# Reading the interface of a minibinder against a YhcH/YjgK/YiaL family protein

A lysine at the edge of this site offers a binder two things to hold: a charged side chain and a stretch of strand backbone open to hydrogen bonding. It belongs to the target, a YhcH/YjgK/YiaL family protein from Mycoplasmatota. All structures and binding outcomes here are computed predictions, with nothing measured at the bench.

Target sequence: MIVDKIKNLDYYASIHPNFKKVVEYIKNNDLLALAPGKHEVDGKEVYLLREDYNPRPLEECYFEGHQNYADIQLVLEGFEYIGYHNVDNKDNVVVTAPYNPEKDVEKYDIKHFVKVYLNQDMFALVLPQDLHMPKLTTECHTSVKKAVFKVKIK

Starting minibinder, 88 residues: MSDEEEFEEAIREFERRLERIVDEKNAEALRELFEEIIDYVRRFPDLVSPSDLDRILDLYEDAMEIDADDPEELREKVEELLDIIRNR

That lysine is target Lys38, and the binder's loop after helix 3 runs alongside it. Binder helix 2 reaches target Pro36, Arg56 and Glu60, while helix 3 meets target Leu49, Glu51, Tyr62, Lys103 and Lys107. Every substitution is in the binder, and each mutant is compared with the working design, the best so far.

## 1. What do Glu35→Asp, Glu61→Asn and Ile66→Ala do together?

The mutant is expected to be a much weaker binder, and the model cannot place it with confidence. Glu35 in helix 2 only grazed target Asp52, but Glu61 in helix 3 hydrogen-bonded to target Tyr62 and formed a salt bridge with Lys107. Loop residue Ile66 paired backbones with target Lys38. Losing the charge at 61 may matter, though the three effects cannot be separated.

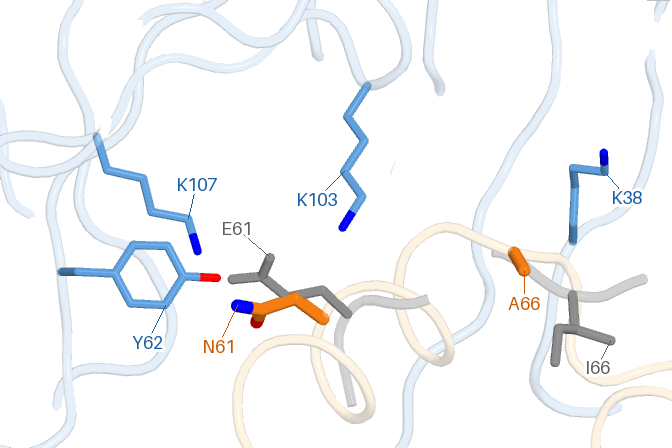
Glu61→Asn and Ile66→Ala laid onto the earlier pose near target Lys38, Tyr62, Lys103 and Lys107, with old side chains gray, new ones orange and target residues blue. Dashes in these pictures mark polar contacts in a single prediction; only those that persist from model to model count as bonds in the text.

## 2. How does Ile66→Val fare alone?

Predicted affinity rises, and this becomes the working design. Valine, also β-branched and suited to an extended backbone, keeps the hydrogen bond to target Lys38. Elsewhere, binder Asp58 gains a salt bridge with target Lys107, binder Arg42 eases away from the like charge of target Arg56, and binder Arg31 loses its hydrogen bond to target Pro36. The benefit may come from this resettling.

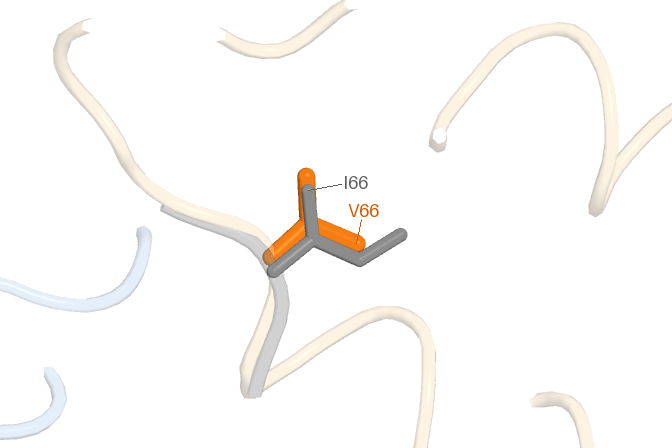
Ile66→Val, with no target residue near enough to be drawn.

## 3. What follows from Arg42→Tyr in helix 2?

By the model, the mutant is far less likely to bind. Arginine lay against target Glu60 and formed a salt bridge with it. Neutral tyrosine only brushes target Glu60 and Arg56, and the binder shifts position, suggesting that the charge pair helped locate helix 2.

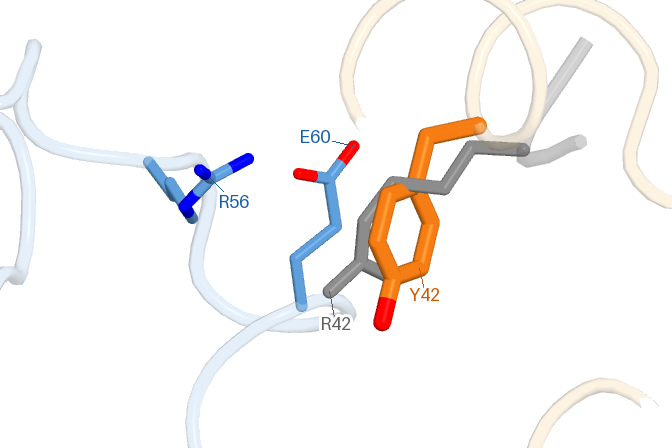
Arg42→Tyr beside target Arg56 and Glu60.

## 4. What comes of Glu35→Met, Asp67→Pro and Pro71→Ala?

This mutant is expected to be a stronger binder, and all three substitutions are carried forward. Met35 lightly touches target Asp52, where glutamate had no steady contact. In the loop, Pro67 rests against target Lys38 in place of a salt bridge and may stiffen the backbone. Position 71, in helix 4, makes no steady contact either way.

Binder Tyr60 gains a hydrogen bond to target Lys135, and binder Arg31 regains its bond to target Pro36. Binder Asp58 loses its salt bridge, while Arg42 moves off target Glu60 toward Arg56. No single substitution can claim the gain.

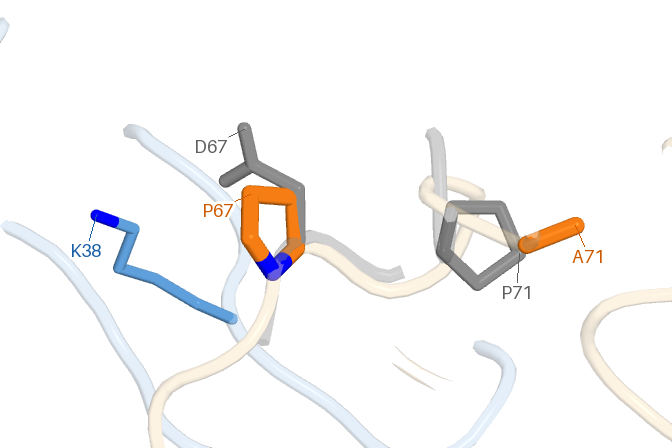
Asp67→Pro and Pro71→Ala, shown with target Lys38.

## 5. What is the effect of Glu28→Asp, Tyr60→Phe and Asp62→Pro?

Predicted affinity falls sharply, with no reliable pose. Glu28 in helix 2 had no steady partner. In helix 3, phenylalanine lacks the hydroxyl that bonded to target Lys135, and proline removes the salt bridge to target Lys103. Proline also lacks the backbone NH a helix needs, so distortion is a plausible contributor.

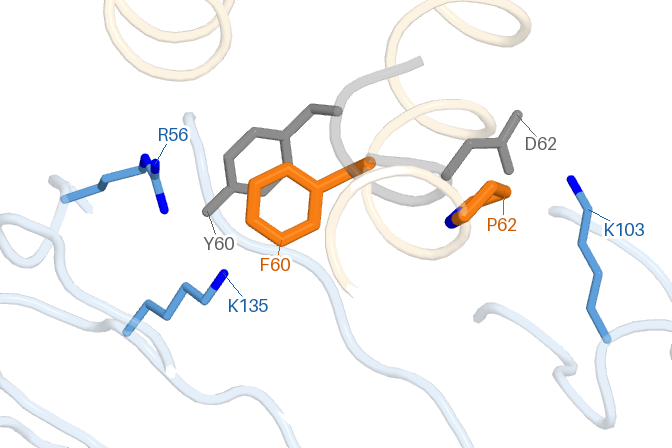
Tyr60→Phe and Asp62→Pro with target Arg56, Lys103 and Lys135.

## 6. Where do Met35→Phe and Glu61→Val lead?

They give what is expected to be a much weaker binder. Phe35 gives up the light touch on target Asp52. Glu61 had hydrogen-bonded to target Tyr62 and bridged to Lys103 and Lys107, whereas valine just skims Tyr62. A short hydrocarbon cannot satisfy those lysines, which probably accounts for part of the loss.

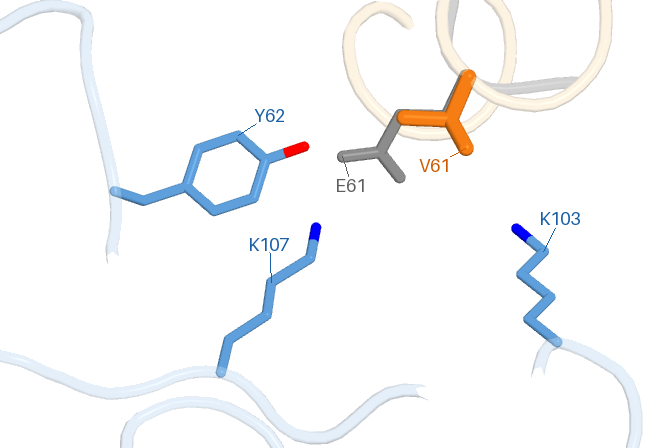
Glu61→Val near target Tyr62, Lys103 and Lys107.

## 7. How does the loop respond to Ala68→Lys?

Binding becomes far less likely, by the model. Alanine nestled against target Ala35, Gly37 and His39 while pairing backbones with Lys38. Lysine still touches target Ala35 and His39, but loses Gly37 and the backbone bond, and binder Pro67 lifts off target Lys38. The long chain seems to push the loop away. New helix 3 contacts with target Arg56, Tyr62 and Lys107 do not compensate.

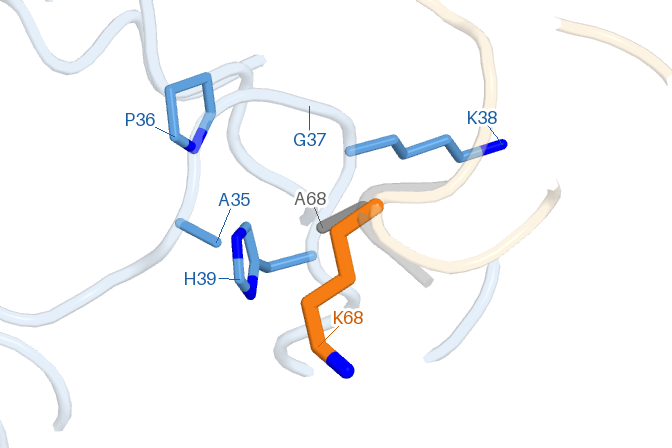
Ala68→Lys beside the target stretch from Ala35 to His39.

## 8. What about Pro67→Asp with Ala68→Asn?

Predicted affinity drops steeply. Asp67 restores the salt bridge to target Lys38 but sits near the like charge of target Glu40. Asn68 hydrogen-bonds to the target Lys38 backbone, yet loses alanine's snug fit against Ala35, Gly37 and His39. Binder Arg31 also leaves target Pro36, and helix 3 changes polar partners. Close fit appears to be worth more here than added polarity.

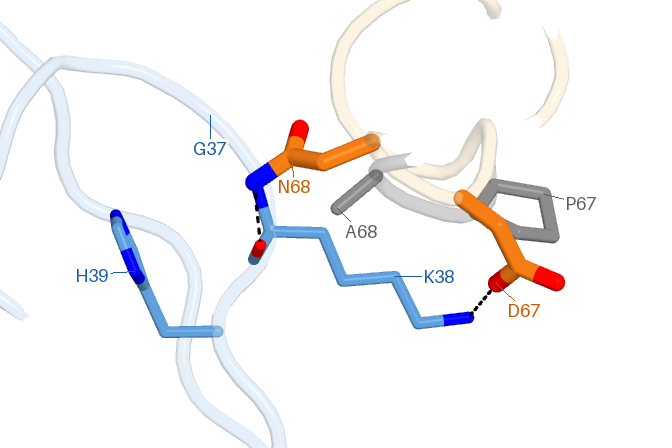
Ala68→Asn and Pro67→Asp by target Gly37, Lys38 and His39, with the old binder laid onto the new pose.

## 9. What happens with Arg42→Val, Asp58→Ala and Ala68→Ser?

A much weaker binder is expected. Val42 only grazes target Glu60, where arginine lay against target Arg56. Ala58 in helix 3 drops faint contacts with target Lys103 and Lys107. Little Ser68 keeps all of alanine's contacts, although binder Pro67 comes away from target Lys38. The contacts do not fully explain so large a loss.

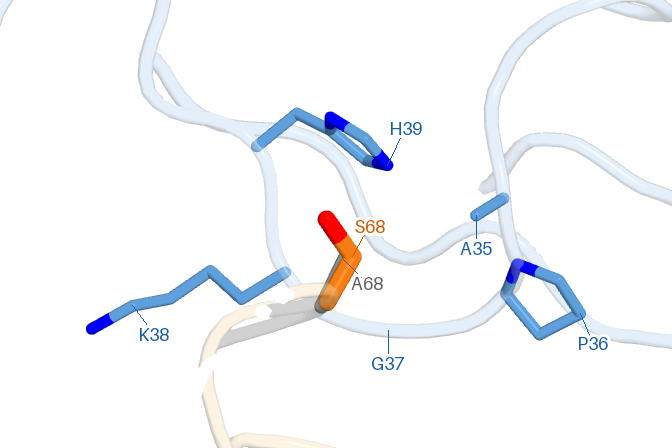
Ala68→Ser with target Ala35, Pro36, Gly37, Lys38 and His39.

## 10. What results from Asp39→Trp and Glu61→Trp?

The model finds this mutant far less likely to bind and gives it no dependable pose. Asp39 in helix 2, initially bridged to target Arg56, has no steady contact in the working design. Glu61 engages target Tyr62, Lys103 and Lys107, so a bulky neutral ring there forfeits charge pairing. Either tryptophan might also crowd the interface.

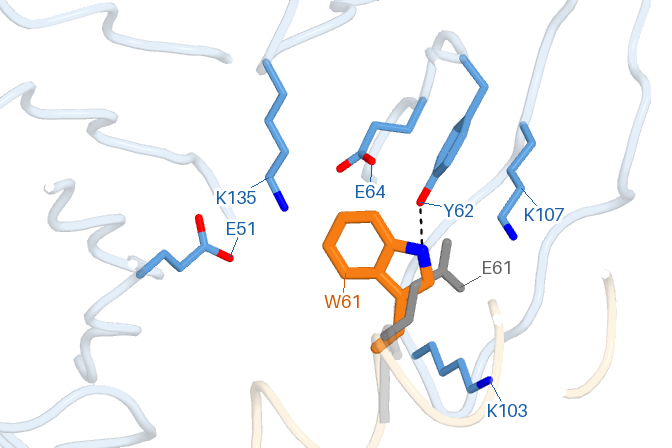
Glu61→Trp among target Glu51, Tyr62, Glu64, Lys103, Lys107 and Lys135.

## 11. How do Leu57→Phe and Val66→Tyr perform?

Predicted affinity falls a long way, and the binder's placement becomes uncertain. Leu57 in helix 3 leaned on target Tyr62, and Val66 paired backbones with target Lys38. Both become larger aromatics, and the loop loses β-branching. Either could disturb the fit.

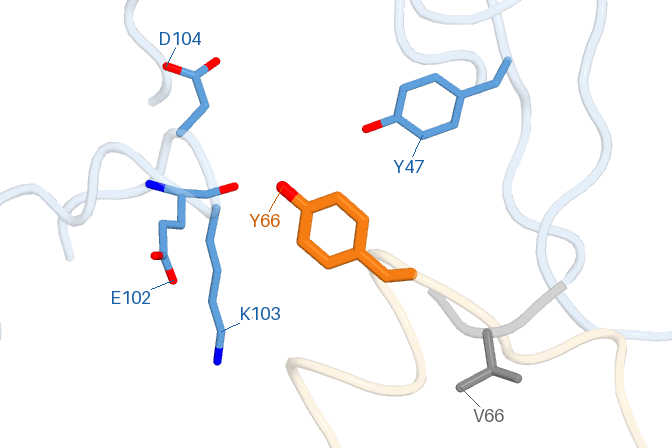
Val66→Tyr laid onto the earlier pose, with target Tyr47, Glu102, Lys103 and Asp104.

## 12. What do Leu57→Ile, Glu65→Ala and Val66→Lys bring?

The result is expected to be a far weaker binder, with no trustworthy pose. Isoleucine reshapes the side chain that met target Tyr62. Alanine removes most of Glu65, which lay on target Leu49 at the end of helix 3. Lys66 adds positive charge where the loop pairs with target Lys38. Any of these could contribute.

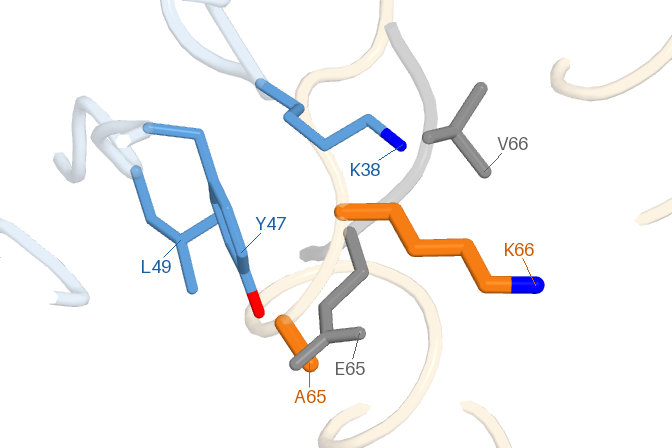
Glu65→Ala and Val66→Lys laid onto the earlier pose near target Lys38, Tyr47 and Leu49.

## 13. What is the outcome of Arg42→Asn with Pro67→Ser?

The mutant is less likely to bind, by the model. Asn42 scarcely reaches target Arg56, and Ser67 scarcely reaches target Lys38, where both earlier side chains lay flush. Relieving the repulsion between the arginines apparently does not repay the lost contact.

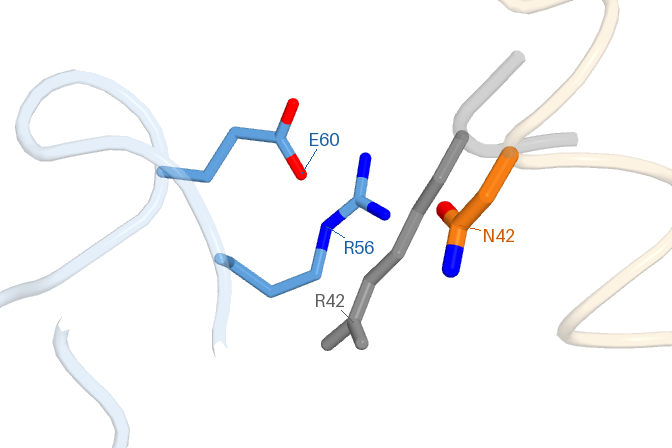
Arg42→Asn near target Arg56 and Glu60.

## 14. What does Arg42→Phe do by itself?

Predicted affinity falls. The ring still lies against target Arg56 and removes the like-charge pairing, so the contacts alone do not explain the decline. Arginine may be valuable because it can also reach target Glu60, as it did in earlier designs.

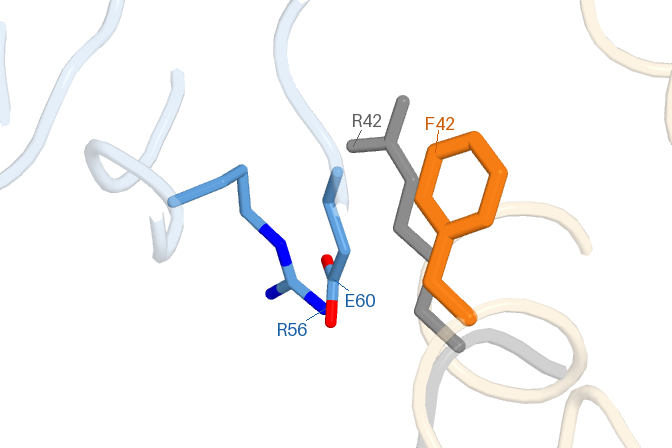
Arg42→Phe with target Arg56 and Glu60.

## 15. How do Arg42→Asp and Val66→Asp play out?

A far weaker binder is expected, and the model settles on no convincing pose. Asp42 could in principle attract target Arg56, but target Glu60 is also close. Aspartate favors strand-like backbones less than valine does, so Asp66 may undermine the pairing with target Lys38.

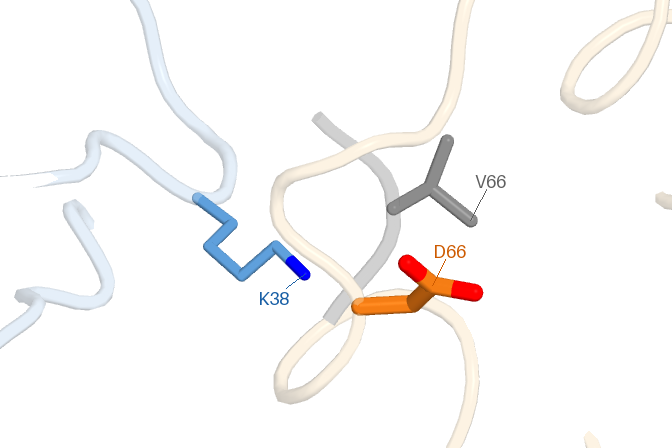
Val66→Asp laid onto the earlier pose beside target Lys38.

## 16. What comes of Arg42→Met and Ala68→Met?

By the model, binding is much less likely, and no clear pose emerges. Met42 offers length without charge where arginine met target Arg56. Met68 puts a long chain where alanine fitted against target Ala35, Gly37 and His39. Crowding would agree with the lysine result there, though this mutant does not isolate it.

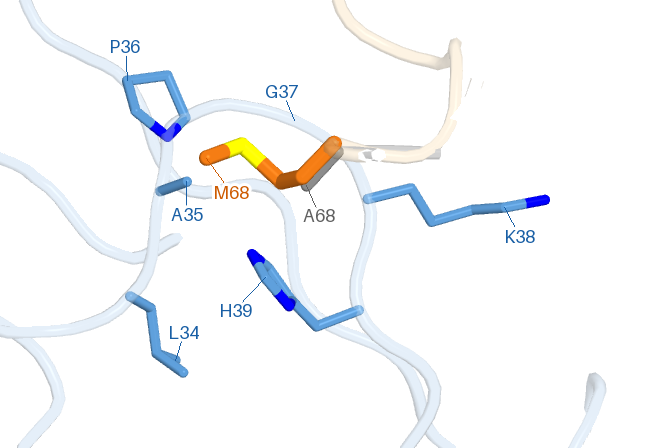
Ala68→Met laid onto the earlier pose along target Leu34 to His39.

## 17. What is the effect of Arg31→Met and Leu74→Ile?

Predicted affinity rises, and the mutant becomes the working design. Met31 in helix 2 gives up arginine's hydrogen bond to the target Pro36 backbone but stays against its ring, a natural partner for a nonpolar chain. Position 74 in helix 4 has no steady target contact before or after.

Binder Met35 now settles on target Asp52 and binder Leu57 on target Glu60. Binder Tyr60 trades target Lys135 for the Asp52 backbone, binder Glu61 loses its bond to target Tyr62, and binder Arg42 draws away from target Arg56. Either substitution could drive this adjustment.

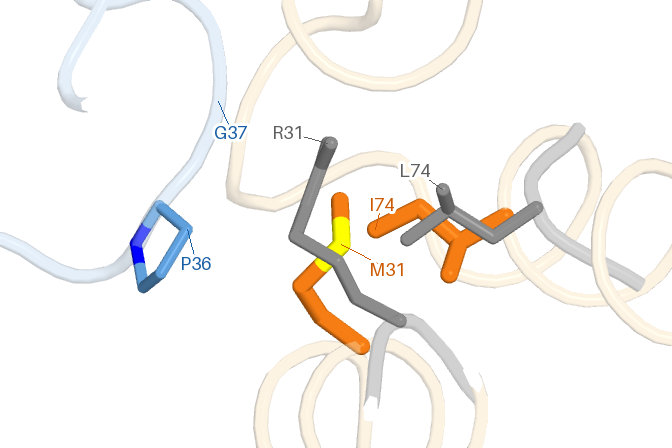
Arg31→Met and Leu74→Ile, shown with target Pro36 and Gly37.

## What the predictions favor for this target

The best design is mutant 17, which carries Met31, Met35, Val66, Pro67, Ala71 and Ile74. It is expected to be a much stronger binder than the start, and its interface is modelled with confidence.

Final sequence: MSDEEEFEEAIREFERRLERIVDEKNAEALMELFMEIIDYVRRFPDLVSPSDLDRILDLYEDAMEVPADDAEEIREKVEELLDIIRNR

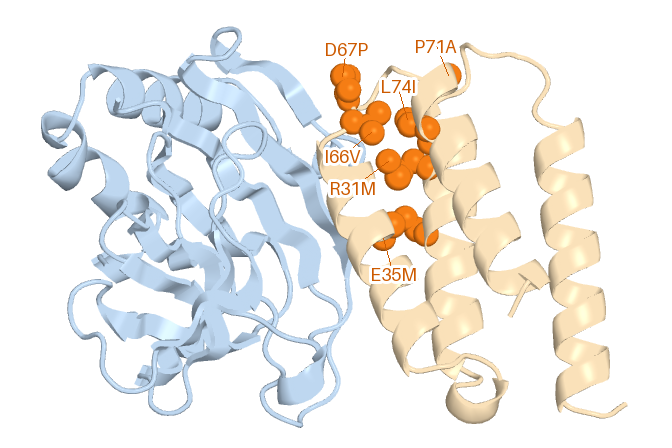
The final complex, with the target pale blue, the binder pale orange and side chains that differ from the start as orange spheres.

The predictions favor a binder that lies close along target Lys38, with backbone hydrogen bonds from binder Met64, Val66 and Ala68. That suits a compact β-branched residue at 66, proline at 67 and a very small side chain at 68, against target Gly37 and His39. Methionines at binder 31 and 64 cover target Pro36, Met35 rests on target Asp52, and binder Glu65 lies on target Leu49.

The remaining surface favors matched polar groups: binder Arg42 with target Glu60, binder Glu61 with target Arg56 and Lys135 despite nearby Glu51, binder Asp62 with target Lys103, and binder Tyr60 with the target Asp52 backbone.

Single substitutions argue against an aromatic ring at binder 42 and lysine at 68. Combined ones suggest, less firmly, avoiding a neutral residue at 61, proline within helix 3, aromatic or charged residues at 66, and other bulky side chains at 68.